# Reading a nanobody interface on a JAB domain protein

The target is a JAB domain-containing protein from Chryseobacterium, possibly just one domain of it. The site spans two helical stretches, neighboring strands and loops, mixing charged and hydrophobic side chains.

Target sequence: MNFKFENIKITIDESLLDIFNEYIQDDQKKNEAGGILTGLIYKDMVEVCNCSVPSSHDRRSRYNFVRSKIAAQEFLINRFKISDGREIYLGEWHTHPEQYPTPSYCDIVSFKKTIKTNKFYSELFFMIIVGTKGYYLAIYNKKGKVCYESKIPLE

Starting nanobody: EVQLVESGGGLVQAGGSLRLSCAASGFAVSRRVIDWYRQAPGKQRVVVASILVSGITFYSNSVKGRFTISRDNAKNTVYLQMNSLKPEDTAVYYCAAIAKSRGGPARLYWGQGTQVTVSS

Predicted complex (target, then binder):
């Protein structure tokens, strides 16, 4: 997936779309899935090239968020270390059961809080929500303001 | 069924070389980020090499210049060429990738590991 934002080329790697599609909530019994996004920043391009996924050993409970946060942090640290700081946090992804999702109030508040309370190296942050027939994609700035929104059909 | 199988480990003298293989089944190695990890005795498992879908490679500082990650898409196999081996490289080496088993969710898969022992 490729598009342009403010003279910057944005690339979402096809491997991520493959992973997202495997988590689509097309069964009423499927749980929400999600993780963080990482990628590379160039002079005039941003490549979202990797993501974390839910642990297969995570308990299905109201505390799932805490365990996912720890696993996501370990993933981020490993990517940052192996890349000598080139691969950095770029945002989050998660699934919704709707065909064409929009973020919930909780999604927005949580994402803004993450951006504002952490010292990330990026100026742009991606929120990707995976629906059963399309993606919601948003770009936030470092102040937690949405700068770009798009709905992208799977087909 | 997703499977990762490491091979090529063994005992080697310091300064020697080994080539590790990670044979994948159930997904294409060209479509996933593939990592090599190692776990030294009594230590945490750490990433030492990574190859992105685009073909960009990353290495930890401890192995940079000595190790080379590569892939053969036709054989569906990822390699770790390890040169100028040091006793500090002694570890179990694992390959890892996110993949989906049929009927299951995508998850992080690991191979069984292959032992590398470097004697002085």
């Amino acid at each position: 997936m490729n598009f342009k934002f403010e003279n910057i080329k944005i690339t979402i790697d096809e491997s991520l779309l493959d992973i997202f599609n495997e988590y689509i909530q097309d069964d009423q019994k499927k749980n929400e899935a999600g993780g963080i996004l990482t990628g590379l920043i160039y002079k005039d391009m941003v490549e979202v090239c990797n993501c974390s996924v839910p642990s297969s050993h995570d308990r299905r409970s109201r505390y799932n968020f805490v365990r996912s946060k720890i696993a996501a942090q370990e993933f981020l640290i490993n990517r940052f270390k192996i890349s000598d700081g080139r691969e950095i946090y770029l945002g989050e992804w998660h699934t919704h059961p709707e065909q064409y999702p929009t973020p919930s109030y909780c999604d927005i508040v949580s994402f803004k809080k993450t951006i504002k309370t952490n010292k990330f190296y990026s100026e742009l942050f991606f929120m990707i929500i995976v629906g059963t027939k399309g993606y919601y994609l948003a770009i936030y700035n470092k102040k937690g303001k949405v700068c770009y929104e798009s709905k992208i059909p799977l087909e | 069924e997703v499977q990762l199988v490491e091979s090529g480990g063994g005992l080697v003298q310091a300064g020697g070389s080994l080539r590790l293989s990670c044979a994948a089944s159930g997904f294409a190695v060209s479509r996933r980020v593939i990592d090599w990890y190692r776990q030294a005795p009594g230590k945490q498992r750490v990433v030492v090499a990574s190859i992105l879908v685009s073909g960009i490679t990353f290495y930890s500082n401890s192995v940079k210049g000595r190790f080379t990650i590569s892939r053969d898409n036709a054989k569906n196999t990822v390699y770790l060429q390890m040169n100028s081996l040091k006793p500090e490289d002694t570890a179990v080496y694992y390959c890892a990738a996110i993949a989906k088993s049929r009927g299951g969710p995508a998850r992080l898969y690991w191979g069984q590991g292959t032992q590398v022992t470097v004697s002085s």

All structures and binding effects here are computed predictions, not bench measurements. Numbering runs sequentially along each chain, without an antibody scheme. Each design changes the incumbent, the best nanobody so far, and residues are the nanobody's unless marked as the target's.

## CDR1 charges and CDR2 packing

The first design combines p.Arg31Asn and p.Phe58Thr. Arg31 forms a salt bridge with target Asp18, while Phe58 rests against target Ile82, Ser83 and Arg86. Adding these changes should make binding far weaker. No reliable docking emerges, plausibly because a charge pair and a broad hydrophobic contact vanish together.

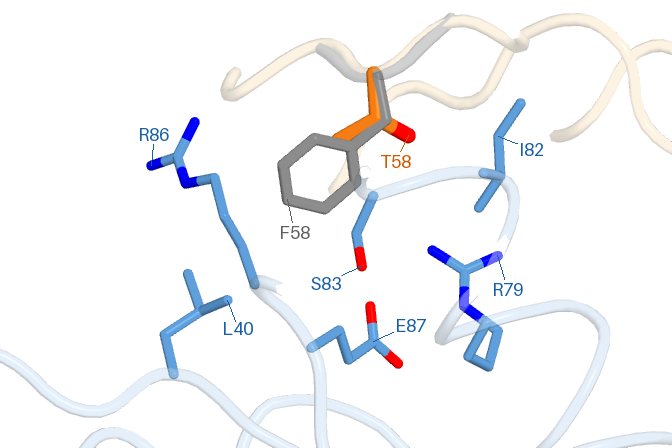
Here p.Phe58Thr is overlaid on the earlier pose, old side chain gray and new orange, with target residues including Ile82, Ser83 and Arg86 in blue. The close-ups each come from a single predicted structure, whose polar contacts are dashed; a bond that most other predictions lack is treated as absent in the text.

Next come p.Arg32Thr and p.Val53Asn. Arg32 also pairs with target Asp18, and Val53 grazes target Ser15. What this does, basically, is sharply reduce predicted binding. The nanobody's placement becomes uncertain, perhaps because short, neutral threonine offers little in exchange for the salt bridge.

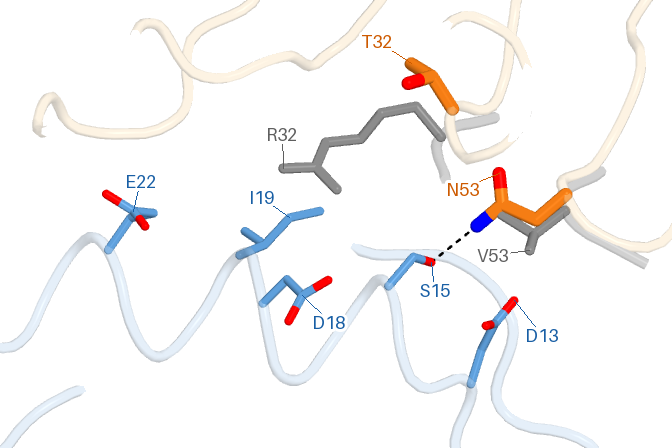
The changes p.Val53Asn and p.Arg32Thr appear near target Asp13, Ser15 and Asp18.

With p.Phe58Ala, p.Lys100Asn and p.Pro105Ile, the Phe58 ring is replaced along with CDR3 residues lying against target Glu22 and Tyr23, respectively. The modeled trio appears to impair binding severely. No dependable contacts remain to inspect, though alanine presumably cannot cover the ring's patch.

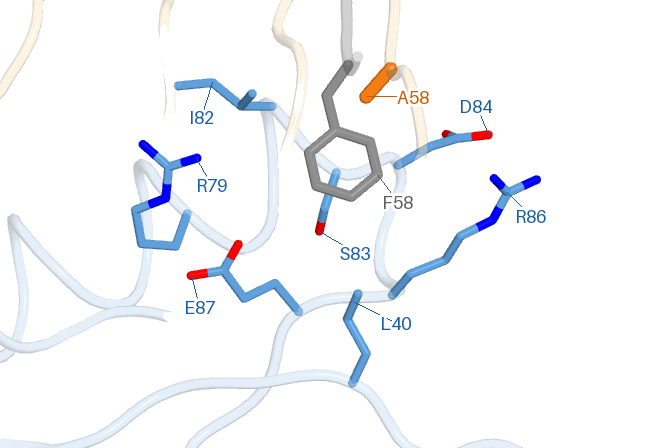
This is p.Phe58Ala beside target Ile82, Ser83 and Arg86.

Now take p.Ile34Val, p.Ile56Lys and p.Lys100Arg. Ile34 has no consistent target contact, Ile56 brushes target Leu40 and Tyr42, and Lys100 meets target Glu22. Together these should make binding much weaker. The complex is unresolved; a charge beside hydrophobic residues is one possible cause.

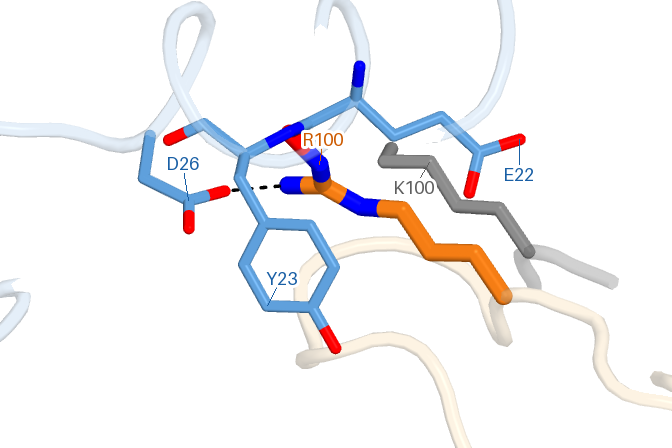
The change p.Lys100Arg is drawn with target Glu22, Tyr23 and Asp26.

Another design pairs p.Phe58Lys, at the target's Ile82 patch, with p.Ala106Leu. Ala106 nestles against target Tyr23 and hydrogen bonds to it through the backbone. The predicted effect is to reduce binding greatly, leaving no trustworthy orientation. Lysine may substitute poorly for a flat ring, or leucine may crowd a close fit.

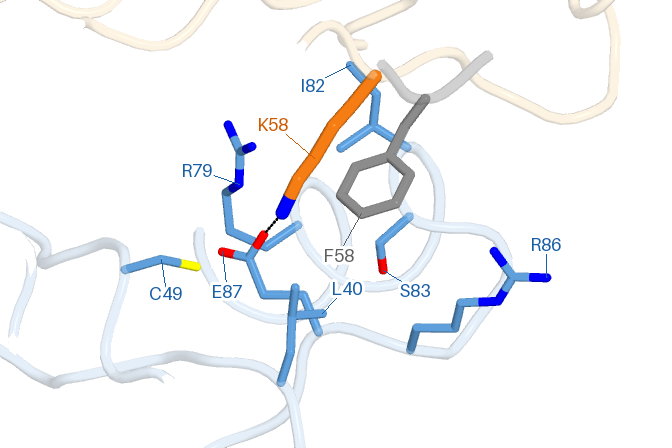
Target Leu40, Ile82 and Arg86 are shown around p.Phe58Lys.

Consider p.Arg32Asn, p.Phe58Ala and p.Arg107Leu, whose original residues contact target Asp18, the Ile82 patch and Ser56, respectively. This combination, as modeled, appears to impair binding heavily. It finds no convincing position, and although losing Phe58 is a recurring suspect, that change never comes alone.

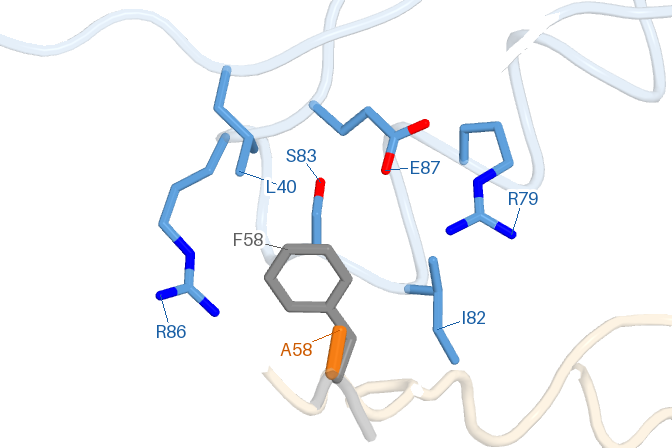
The change p.Phe58Ala appears with target Arg79, Ile82 and Arg86.

## The target strands and the CDR3 contacts

The next set is p.Ile56Glu, p.Lys100Arg and p.Leu108Pro. Ile56 skims target Leu40 and Tyr42, Lys100 leans on target Glu22, and Leu108 just reaches target Val53. Adding all three should make binding far weaker. Without a reliable complex the cause is unclear, though position 56 again gains a charge alongside Arg100.

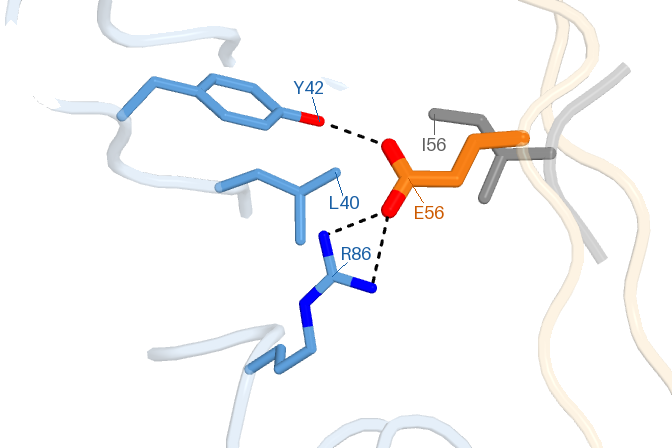
Here p.Ile56Glu sits near target Leu40, Tyr42 and Arg86.

Then come p.Val33Asn and p.Lys100Ala. Val33 has only glancing contact with target Cys49, Asn50 and Arg79, while Lys100 lies against target Glu22. What the pair does is boost predicted binding, and it becomes the incumbent.

Asn33 hydrogen bonds to target Asn50 and the backbone of target Cys49, and Ala100 keeps the Glu22 contact. Elsewhere, Leu52 settles against target Cys49, Phe58 reaches target Leu40, and Ser54 hydrogen bonds to target Glu47. The amide probably satisfies polar groups that valine cannot, although the smaller residue at 100 may contribute.

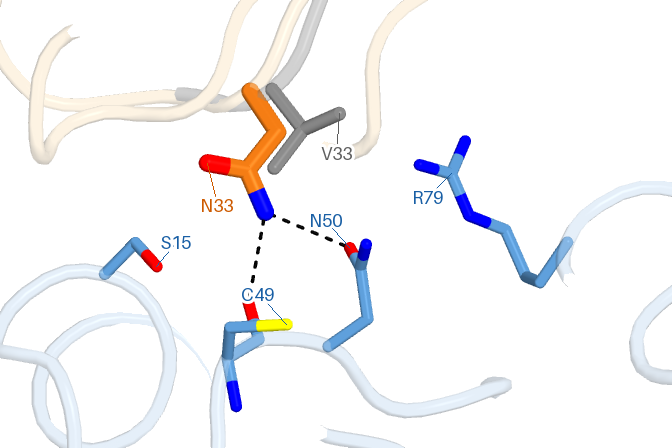
The change p.Val33Asn is shown with target Cys49, Asn50 and Arg79.

On that background come p.Asp35Gln, p.Ala100Lys and p.Pro105Trp. Asp35 forms a salt bridge with target Arg79; the others contact target Glu22 and Tyr23. What is modeled here appears to impair binding drastically. Docking becomes uncertain, possibly through the lost charge pair or tryptophan's bulk.

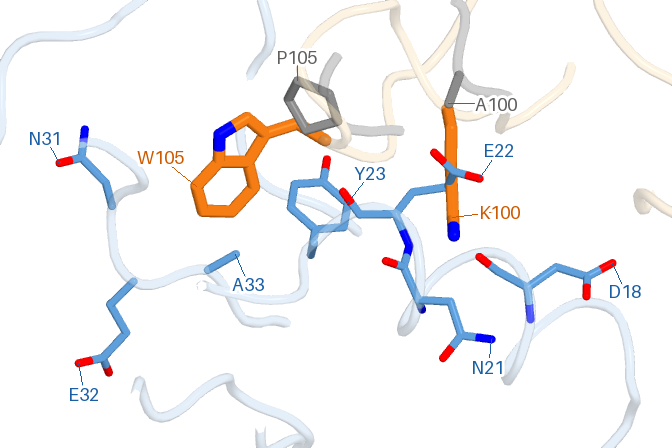
Overlaid on the earlier pose, p.Pro105Trp and p.Ala100Lys appear near target Asp18, Glu22 and Tyr23.

The changes p.Tyr59Leu and p.Leu108Pro replace residues that only brush target Ile82 and Val53, respectively. Adding them should make binding tighter, and both carry forward. Leu59 stays peripheral, but Pro108 now sits against target Val53, and Arg32 gains a salt bridge to target Glu22. Proline may shape CDR3 favorably, which would suggest that its companions caused the earlier setback.

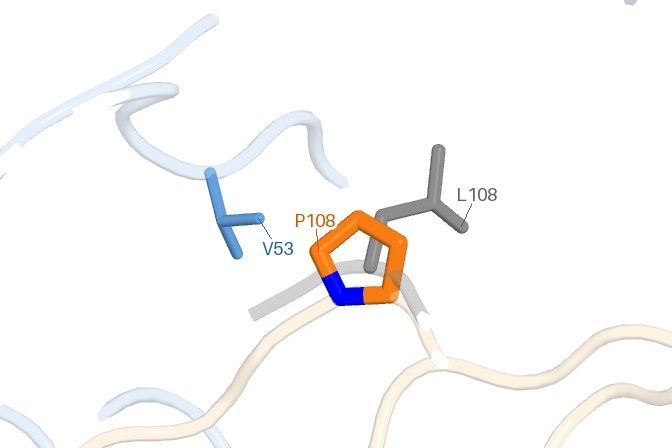
This view shows p.Leu108Pro beside target Val53.

## Around the target's Asp18 helix

Next are p.Ala28Thr, p.Arg32Tyr and p.Gly104Glu. Ala28 lacks a steady target contact, Arg32 bridges to target Asp18 and Glu22, and Gly104 grazes that same glutamate. Basically, these reduce computed binding by a wide margin. No credible arrangement emerges, so contacts cannot say which change is responsible.

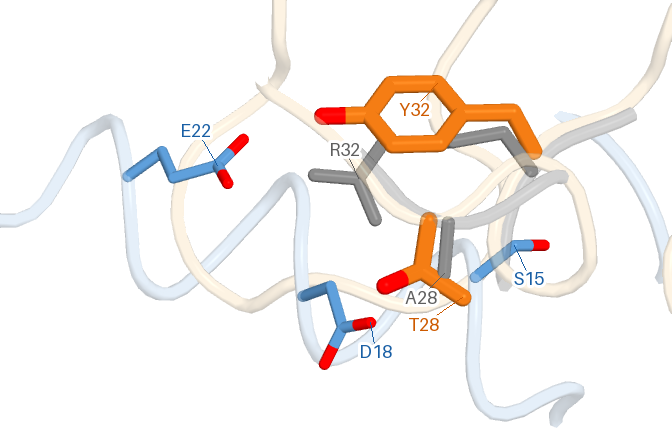
Laid onto the earlier pose, p.Arg32Tyr and p.Ala28Thr appear with target Ser15, Asp18 and Glu22.

A related design combines p.Arg32Tyr, p.Val53Thr and p.Gly104Glu. Arg32 and Gly104 start as just described, and Val53 rests on target Ser15. This modeled combination appears to enhance binding, and it becomes the incumbent.

Tyr32 lies across target Ser15, Asp18 and Ile19, Thr53 contacts and hydrogen bonds to target Asp13, and Glu104 remains marginal. Ala100 picks up target Asp18, while Ser54 loses its bond to target Glu47 and Ala106 its contact with target Glu22. Threonine keeps valine's branched shape but adds a hydroxyl, which likely suits an aspartate. Since the previous design shares Tyr32 and Glu104, the difference lies in gaining Thr53, keeping Ala28, or both.

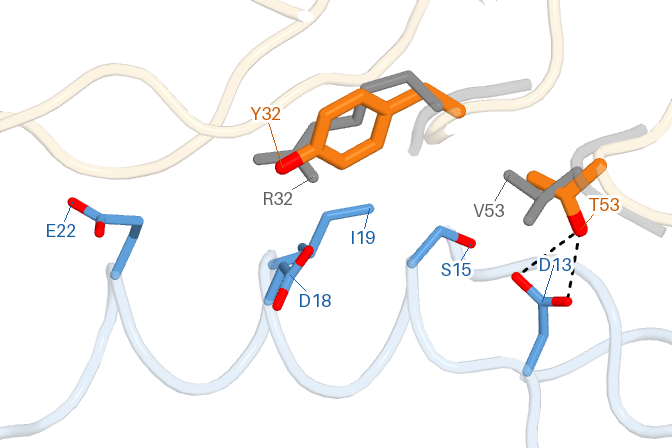
The changes p.Arg32Tyr and p.Val53Thr are drawn with target Asp13, Ser15, Asp18 and Ile19.

Two reversions follow, p.Tyr32Arg and p.Leu59Tyr. Tyr32 covers the target helix, while Leu59 skims target Ile82. Making both should weaken binding. Arg32 regains target Asp18 and Tyr59 stays peripheral, but Ala100 and Ala106 lose their packing against target Asp18 and Tyr23. In this background, the ring at 32 may help seat CDR3.

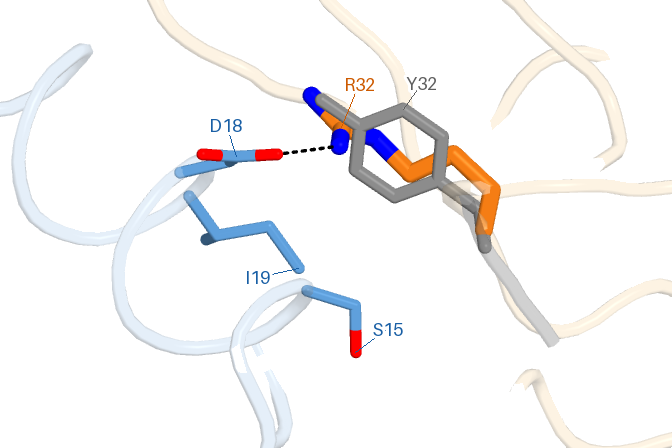
Here p.Tyr32Arg appears beside target Ser15, Asp18 and Ile19.

## Across the CDR loops

Now consider p.Leu52His and p.Arg102His. Leu52 presses against target Cys49, whereas Arg102 hardly reaches target Glu22. What they do is strongly reduce predicted binding. The binding mode is unresolved, perhaps because polar histidine fits poorly into leucine's hydrophobic contact.

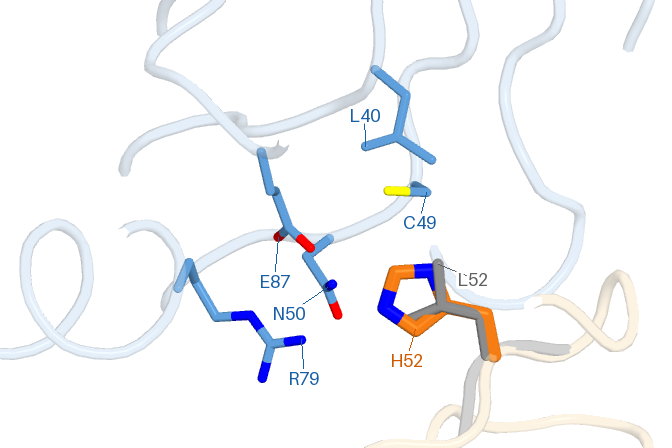
The change p.Leu52His is shown among target Leu40, Cys49 and Asn50.

Another pairing is p.Tyr32Arg with p.Ala100Ile. Tyr32 spans target Ser15, Asp18 and Ile19, and Ala100 touches target Asp18 and Glu22. As modeled, it appears to impair binding. Ile100 keeps those contacts and Arg32 pairs with target Asp18, yet Ala106 again loses its packing against target Tyr23. That repetition points toward the shared change at 32.

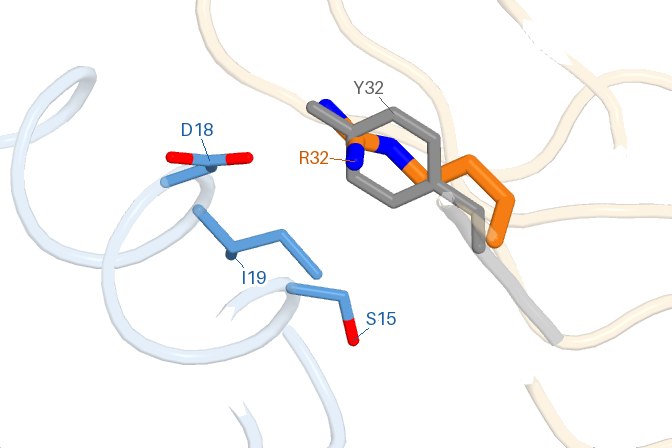
Target Ser15, Asp18 and Ile19 are drawn around p.Tyr32Arg.

With p.Arg31Ser and p.Leu59Tyr, the old contacts are a salt bridge to target Asp18 and a light touch on target Ile82. These changes should make binding far weaker. Ser31 merely grazes target Ser15, while Tyr59 keeps the light touch, so the missing salt bridge is the likelier cause.

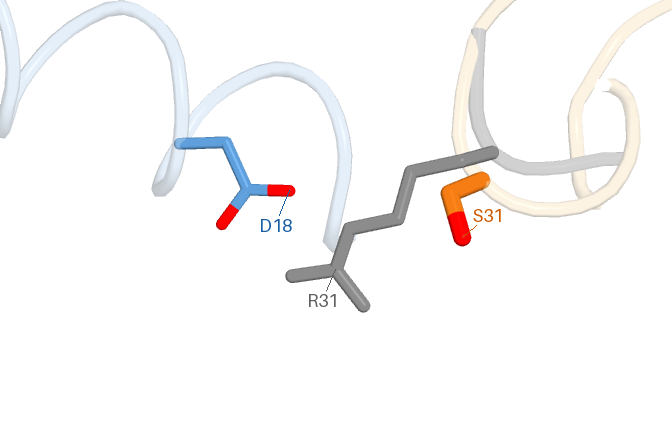
This is p.Arg31Ser with target Asp18.

Take p.Tyr32Phe, p.Ile56Phe and p.Arg107Val. Tyr32 lies on the target helix, Ile56 brushes target Leu40, Tyr42 and Glu47, and Arg107 skims target Tyr23 and Val53. Their computed effect is to reduce binding steeply. The nanobody shifts: Phe56 meets target Glu149, Phe32 and Val107 lack stable contacts, and Pro108 leaves target Val53. With so much movement, tyrosine's missing hydroxyl cannot be singled out.

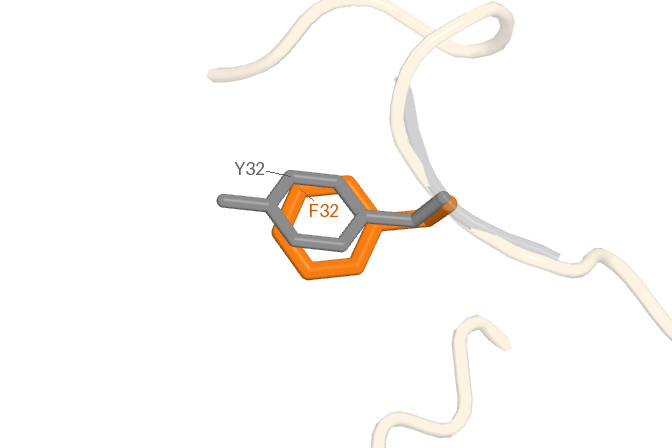
The change p.Tyr32Phe is shown with the old binder laid onto the new pose.

## What this surface asks of a binder

The overall best design carries p.Arg32Tyr, p.Val33Asn, p.Val53Thr, p.Tyr59Leu, p.Lys100Ala, p.Gly104Glu and p.Leu108Pro. It is predicted to bind far better than the start, with a confidently modeled interface.

Final sequence: EVQLVESGGGLVQAGGSLRLSCAASGFAVSRYNIDWYRQAPGKQRVVVASILTSGITFLSNSVKGRFTISRDNAKNTVYLQMNSLKPEDTAVYYCAAIAASRGEPARPYWGQGTQVTVSS

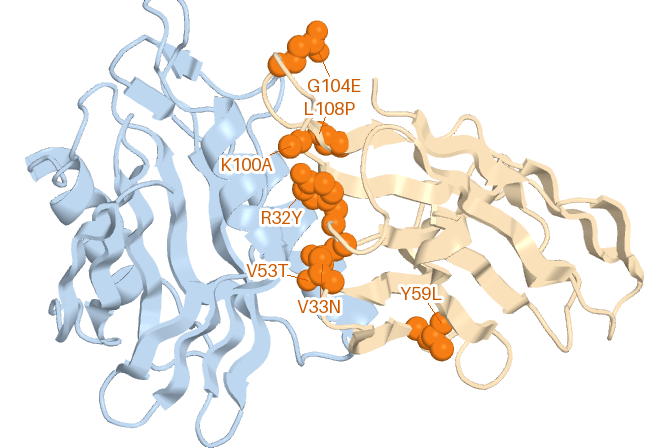
The whole complex shows the target in pale blue and the nanobody in pale orange, with side chains that differ from the start as orange spheres.

The predictions favor complementary charges, with Arg31 facing target Asp18, Asp35 facing target Arg79, and framework Lys64 facing target Asp84. They also favor short hydrogen-bonding side chains: Asn33 for target Cys49 and Asn50, Ser50 for target Arg79, and Thr53 for target Asp13.

For packing, they favor Tyr32 on the helix when Thr53 and Ala28 accompany it, Leu52 on target Cys49, and Phe58 with Val47 around target Ile82. CDR3 contributes mostly compact, nonpolar residues: Ile98 and Pro108 at target Val53, Ala100 at target Asp18 and Glu22, and Pro105 and Ala106 at target Tyr23.

The modeled results argue against removing the charges at 31 or 35, losing the ring at 58, charging position 56, putting histidine at 52, or enlarging 105 and 106. Every design bundles changes, so these preferences remain inferences, and a residue that appears in a losing combination can still belong in a winning one.